Designing an antibody against a Xanthomonadaceae DUF3606 protein

Our target was a DUF3606 domain-containing protein from Xanthomonadaceae, possibly just one domain of it: MSRRNPGPEPTPPDTEPVSENVDSRGRPRDPERVDVNDEWELRYWARELGLTEDQLRTAVRELGDLVTRLRQYTPPH

We started from an antibody Fv, with each chain numbered sequentially: VH: QVQLVESGGGVVQPGRSLRLSCAASGFTFSDYIMHWIRQSPGKGLEWVAIIGKGGSIKYYADSVKGRFTISRDNSKNTLYLQMNSLRAEDTAVYYCAKGYQRYGRSESLLDVWGQGTTVTVSS VL: DIQMTQSPSTLSTSVGDRVTITCRASQSIESSLAWYQQKPGKAPKLLIYKASSLQSGVPSRFSGSGSGTEFTLTISSLQPDDFATYYCQQMALGSTFGQGTKLEIK

Folding the sequences together gives this model.
Amino acid sequence: MSRRNPGPEPTPPDTEPVSENVDSRGRPRDPERVDVNDEWELRYWARELGLTEDQLRTAVRELGDLVTRLRQYTPPH
Amino acid sequence: QVQLVESGGGVVQPGRSLRLSCAASGFTFSDYIMHWIRQSPGKGLEWVAIIGKGGSIKYYADSVKGRFTISRDNSKNTLYLQMNSLRAEDTAVYYCAKGYQRYGRSESLLDVWGQGTTVTVSS
Amino acid sequence: DIQMTQSPSTLSTSVGDRVTITCRASQSIESSLAWYQQKPGKAPKLLIYKASSLQSGVPSRFSGSGSGTEFTLTISSLQPDDFATYYCQQMALGSTFGQGTKLEIK
Repeated sequence: MSRRNPGPEPTPPDTEPVSENVDSRGRPRDPERVDVNDEWELRYWARELGLTEDQLRTAVRELGDLVTRLRQYTPPH
Repeated sequence: QVQLVESGGGVVQPGRSLRLSCAASGFTFSDYIMHWIRQSPGKGLEWVAIIGKGGSIKYYADSVKGRFTISRDNSKNTLYLQMNSLRAEDTAVYYCAKGYQRYGRSESLLDVWGQGTTVTVSS
Repeated sequence: DIQMTQSPSTLSTSVGDRVTITCRASQSIESSLAWYQQKPGKAPKLLIYKASSLQSGVPSRFSGSGSGTEFTLTISSLQPDDFATYYCQQMALGSTFGQGTKLEIK
């Protein structure tokens, strides 16, 4: 006797998350490190840190991805 | 084995210039943030300058800003500190230090230091 | 800039003592703090990173604790090799050091 009863297939979410890196409150899942390869995180952290997205990419490439270090970054004019 | 070796220290008069070098080996130099730290009896350990992995982002302590320039040549695995307009208070042992990288991600740790090079500024 | 205030500046101790050294940051640095040991004539040596993580090769009698603005280095049972100067460091851009704590033989 097969006990295979197909459960309901999960419906797609009514709205897909902008990113897998976003929690239920619309904040990054990892608040300590920036993932510049995720477009949502790039936009979020650029806004949060007061940088352009290109400035944030450069800062992460040069200084690493730690938010505490990036908060102290002051881009050139 | 990770190694940093500073050179270029010496005795100079105030107002003169000196260039320090730090030769790196045993790791991929271009993957790491590099630092200059100095130590003097009056001020203890004092960071001097930090340079990003590609050399385009640089920060200086207020006490040296405008007089010192940090730079790096990743093709030669070498870090530099150009020190201009030297003052007596710049007298110190100068260390280069490597930022720590764990699992391919940067950390702010200073996990390897050189042995230091001594700069004495006196008339 | 973040100021690091370290205390005490000097501590006279004996082998076997429990030693506690404190470090306070002028603003929150979360867990971005390192502890270093320095012996005369040598460069500082990393002991603790991220406030509480023990660097490889460091004896387990060393431990670190704290977050935010208050941090502690503890040596549970002091050994002869532990007489040295200890520094805390905040690990951001423009990183800064505490003034140091010298452990001396009583």

The site on the target comprised helical residues T58, A59, R61, E62, L63, T68, R69 and Q72, and loop residues E32, R33, G64, D65, L66, Y73 and T74. At the outset, the antibody's heavy CDR-H2 loop hydrogen-bonded to target E62, CDR-H3 met target R33, and light L93 rested against target L63, R69, Q72 and Y73. Every structure and outcome you will meet was computed, and none was measured.

We began with heavy I33S+G55V, whose predicted affinity was severely compromised. Heavy I33 had packed against target L63 and R69, and the heavy G55 backbone had bonded to target E62. The design yielded no reliable pose. Serine may have given up too much nonpolar surface, or valine may have strained the loop.

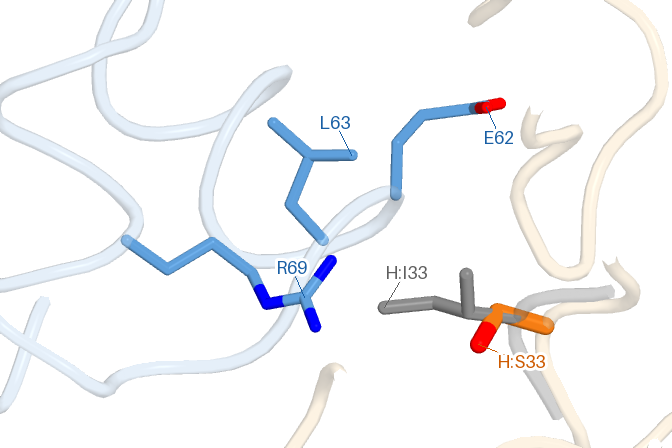
Heavy I33S laid onto the earlier pose near target E62, L63 and R69, with the old side chain gray, the new one orange and the target blue. In every panel, a dashed line is a polar contact in that particular model; the text follows the consensus of the predictions, so the two can differ.

Heavy S108R was flagged for a possible large affinity loss. The serine had only grazed target L66 and R69, yet with arginine the complex could not be placed confidently. A long, positive side chain may have been unwelcome beside target R69.

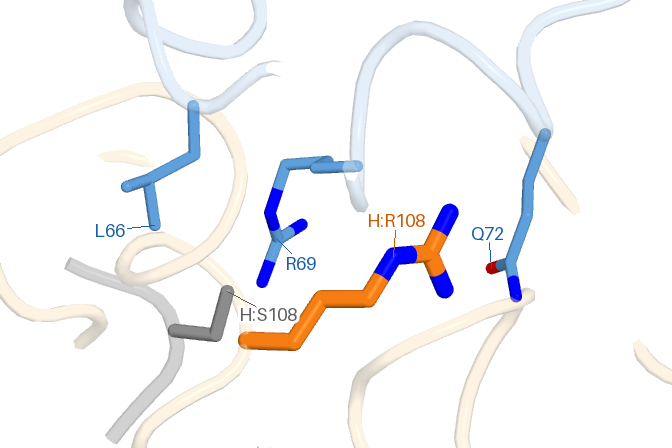
Heavy S108R laid onto the earlier pose near target L66, R69 and Q72.

Modeling suggested that, upon heavy I33V+S56L, the antibody gained affinity. Valine kept the contact with target L63 but gave up R69, which now packed against heavy I50 and hydrogen-bonded with heavy E107. Leucine kept the backbone bond to target E62 and traded serine's side-chain bond for packing. Either mutation could have been responsible, and both entered the baseline.

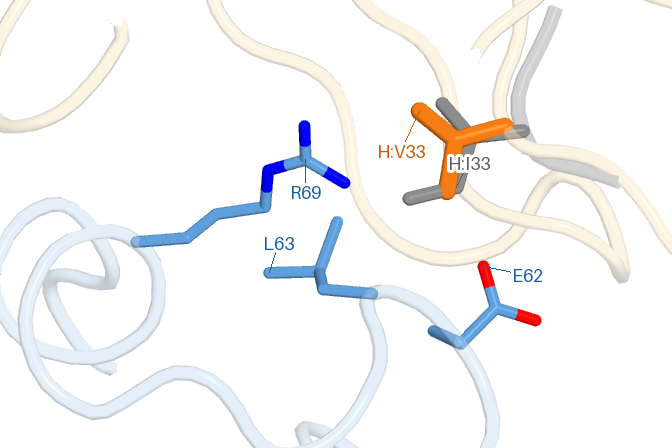
Heavy I33V with target E62, L63 and R69.

On the next prediction, heavy R105K+light K50R would make binding weaker. Heavy R105 had packed against target R33, despite their like charges, and formed a salt bridge with D65; lysine merely brushed R33. Light K50 had paired with target E32, whereas arginine sat near the positive R33. Both swaps preserved charge, yet both salt bridges disappeared.

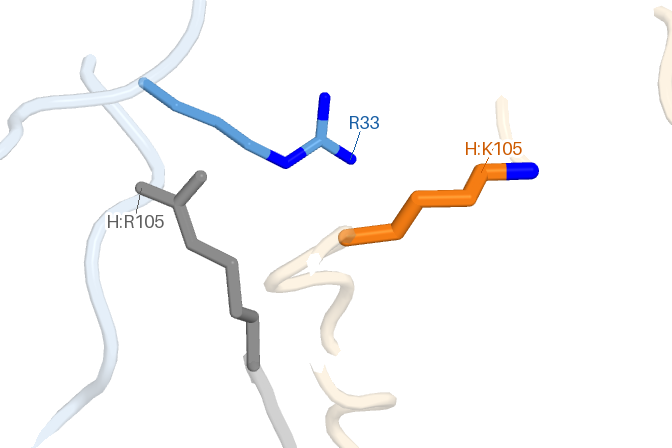
Heavy R105K beside target R33, with the old binder laid onto the new pose.

Against the baseline, heavy S106M lost on predicted affinity. Serine had made a backbone hydrogen bond to target R33. Methionine found no lasting contact, and the neighboring salt bridge from heavy E107 to target R33 went too. The larger side chain probably unsettled this stretch of CDR-H3.

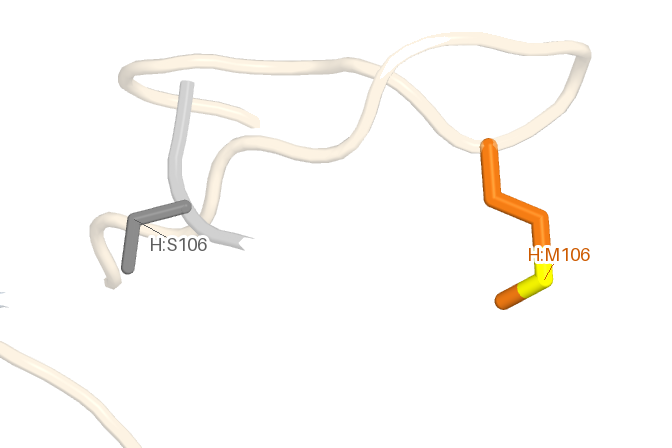
Heavy S106M, with the old binder laid onto the new pose and no target residue close enough to draw.

Heavy R105M appeared, in the model, to impair binding. Methionine removed the like-charge pairing with target R33, but also most of the packing there and the salt bridge to D65, and the pose shifted. Together with the lysine design, this suggested that arginine's flat guanidinium group was worth its electrostatic cost.

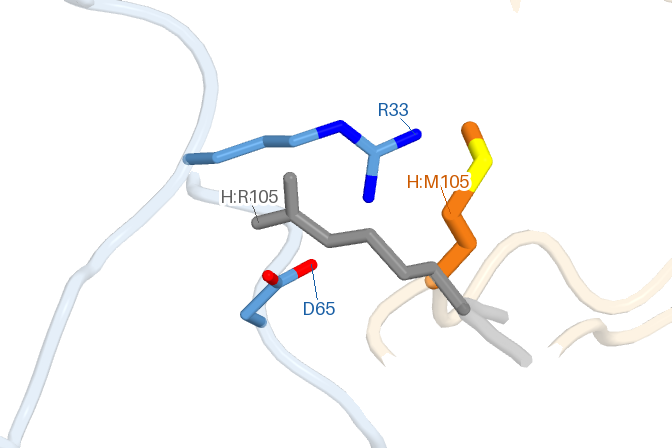
Heavy R105M with target R33 and D65.

For heavy G54Y+L56G, predicted affinity was compromised. Both positions kept their backbone bonds to target E62. Tyrosine added packing against target R61 and E62, while glycine surrendered leucine's packing on E62. Farther away, contacts with target R69 and Q72 were lost, though we could not tell which mutation was to blame.

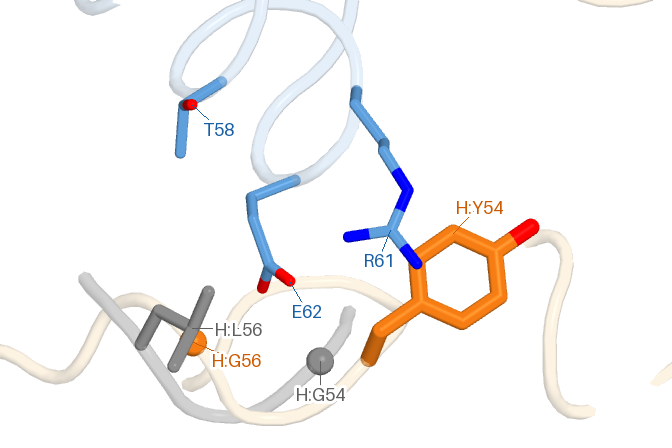
Heavy G54Y+L56G with target T58, R61 and E62.

Heavy L109P was flagged as possibly making no difference to affinity. Leucine had scarcely reached target R69, and proline made no persistent contact. The pose shifted, with heavy I50 moving from target R69 to Y73 and light G94 gaining a backbone bond to target Q72. Gains and losses seemed to cancel, and we kept the baseline.

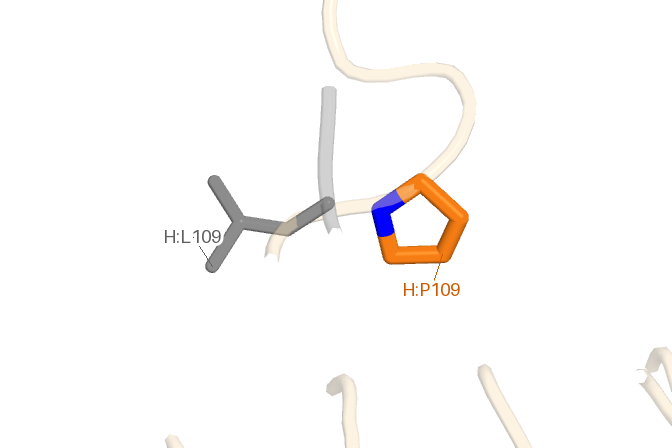
Heavy L109P, with no target residue close enough to draw.

Modeling suggested that, upon heavy I50Q+G55N, the antibody lost much of its affinity. Heavy I50 had packed against target R69 and heavy G55 had bonded to target E62, but now no dependable pose emerged. Both designs that replaced this glycine had ended this way, hinting that the turn needed it, although each carried a second mutation.

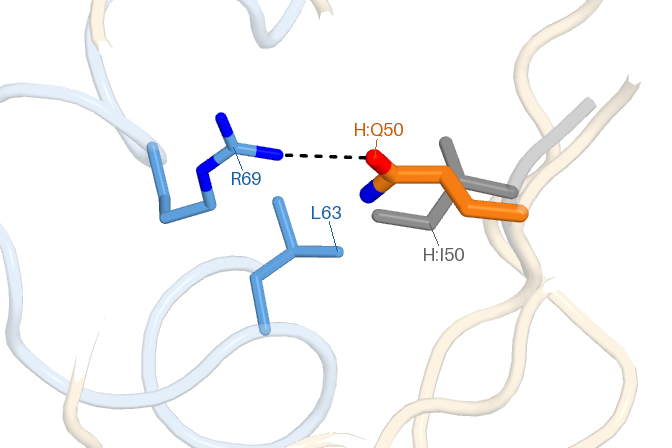
Heavy I50Q with target L63 and R69.

By our prediction, heavy G54D+light S95T would weaken binding. Aspartate retained the backbone bond to target E62 but brought a negative charge next to it, a plausible penalty. Light S95 had skimmed target Q72, and threonine skimmed Y73 as well. The pose moved, shedding heavy-chain packing against target R69, Q72 and Y73.

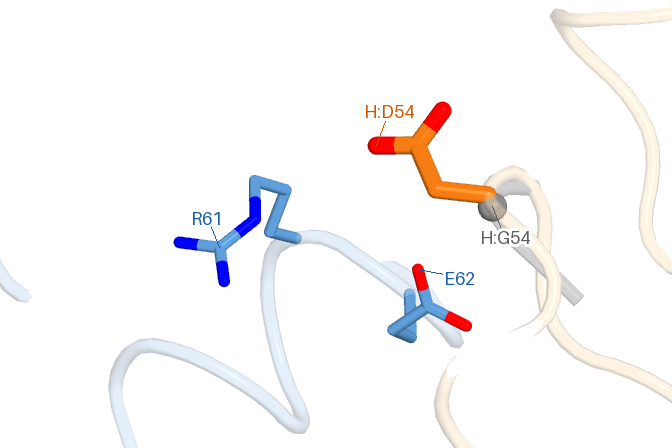
Heavy G54D with target R61 and E62.

Compared with the baseline, heavy G54T lost on computed affinity. Threonine added packing and a side-chain hydrogen bond to target E62, but heavy G55 lost its own bond to that residue, and heavy E107 lost its bond to target R69. Aromatic, acidic and small polar replacements had all fared worse, this one unaccompanied, so glycine probably suited the loop's shape best.

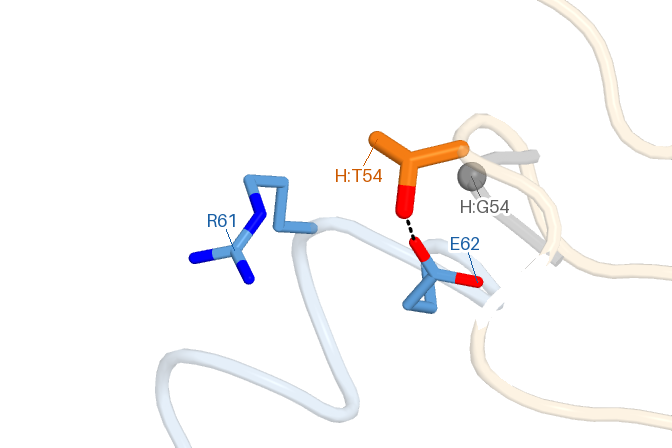
Heavy G54T with target R61 and E62.

Heavy S106Y appeared to impair predicted binding severely. Where serine had offered a backbone bond to target R33, tyrosine left us without a trustworthy pose. As with methionine, the likely explanation was too much bulk.

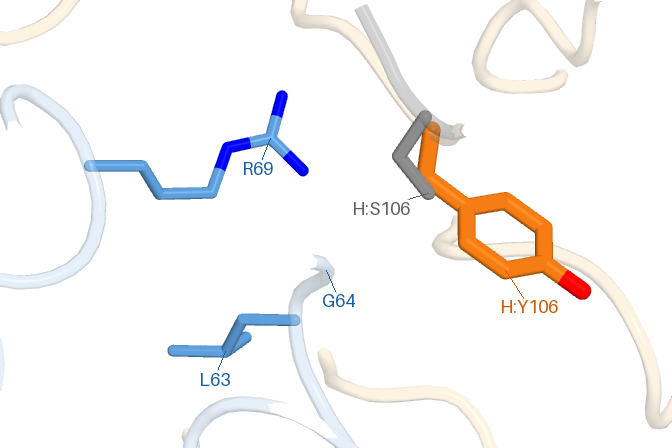
Heavy S106Y with target L63, G64 and R69.

For heavy G52I+I57V, predicted affinity was badly compromised, and the pose was again uncertain. Heavy G52 had lain just within reach of target E62 and L63, so isoleucine may not have fitted. Heavy I57 had packed against target T58, A59, E62, L63 and Y73, a surface that the shorter valine might have covered less well.

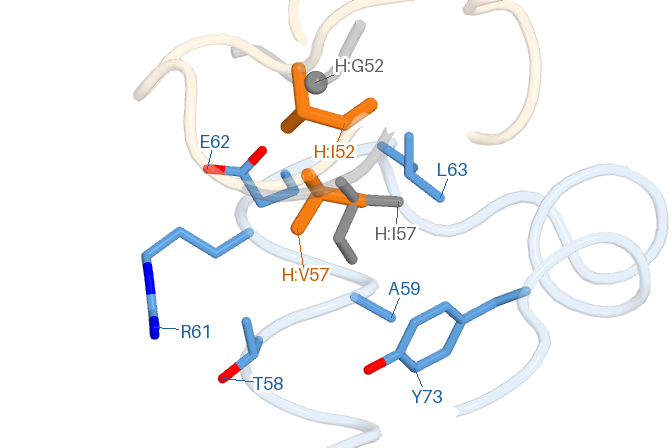
Heavy G52I+I57V laid onto the earlier pose near target T58, A59, R61, E62, L63 and Y73.

Heavy K53I+Q101N was flagged for a possible affinity gain. Isoleucine preserved lysine's backbone bond and packing with target E62, and extended the packing to R61, perhaps helped by losing a positive charge beside that arginine. Asparagine lightly touched target L63 and G64, where glutamine had made no steady contact. Target D65 exchanged its salt bridge with heavy R105 for hydrogen bonds with heavy S106. We could not divide the credit, and both mutations joined the baseline.

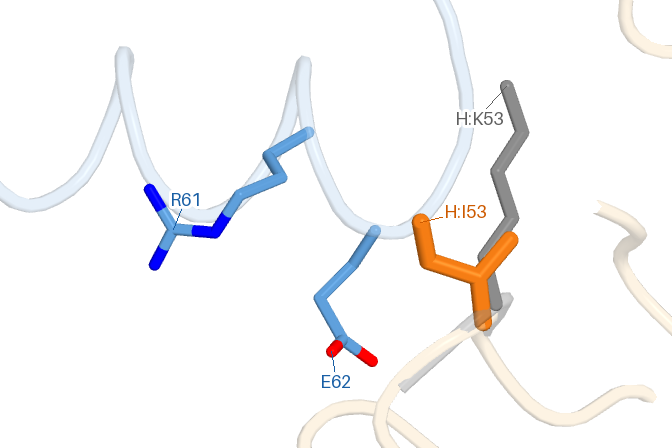
Heavy K53I with target R61 and E62.

Modeling suggested that, upon light G94Y, the antibody gained affinity. Tyrosine kept glycine's backbone bond to target Q72 and added packing against it. Light A92 also gained a backbone bond to target R69 as heavy E107 lost one, light L93 packed against target L63, and light K50 formed a salt bridge with target E32. The ring seemingly helped seat the light chain, and we kept it.

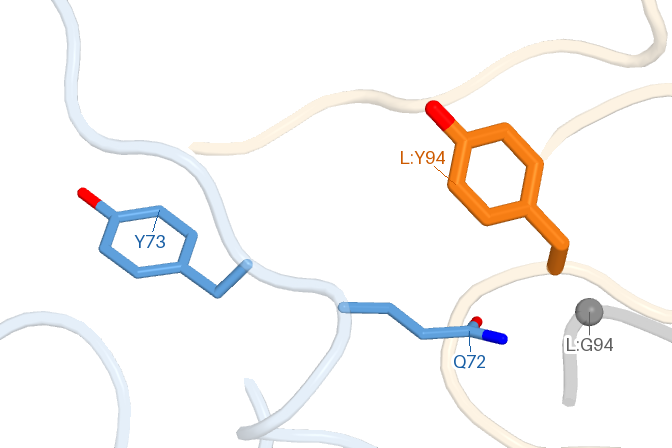
Light G94Y with target Q72 and Y73.

That was the best design overall, carrying heavy I33V+K53I+S56L+Q101N and light G94Y. It had a confidently modeled interface and was predicted to bind far better than the start: VH: QVQLVESGGGVVQPGRSLRLSCAASGFTFSDYVMHWIRQSPGKGLEWVAIIGIGGLIKYYADSVKGRFTISRDNSKNTLYLQMNSLRAEDTAVYYCAKGYNRYGRSESLLDVWGQGTTVTVSS VL: DIQMTQSPSTLSTSVGDRVTITCRASQSIESSLAWYQQKPGKAPKLLIYKASSLQSGVPSRFSGSGSGTEFTLTISSLQPDDFATYYCQQMALYSTFGQGTKLEIK

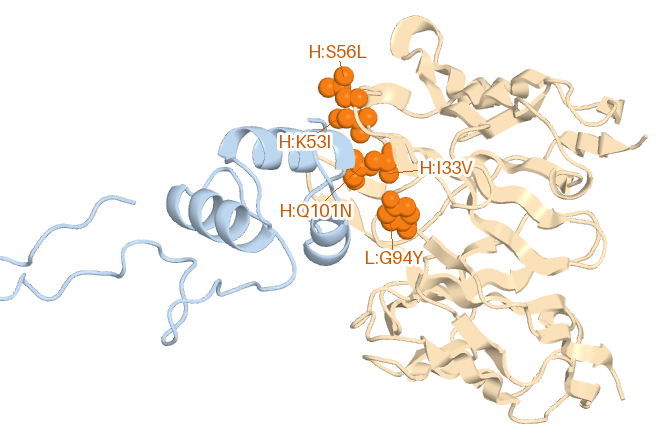
The whole final complex, with the target pale blue, the antibody pale orange and the side chains that differ from the start as orange spheres.

So what did this target want? The predictions favored a cradle of backbone hydrogen bonds around target E62, built from heavy positions 53 to 57, with glycine at 54, probably also at 52 and 55, and aliphatic side chains at 53, 56 and 57. They favored nonpolar cover for target L63 and Y73 from heavy V33, I57 and Y59 and light L93, and a tyrosine at light 94 against target Q72. Around target R33 and D65, they preferred arginine at heavy 105 and a small, hydrogen-bonding serine at 106, with heavy E107 supplying the counter-charge to R33.

They argued against bulk at heavy 106, arginine at heavy 108 and, less certainly, an acid beside target E62. In these models, an added contact tended to pay only when the surrounding network held together.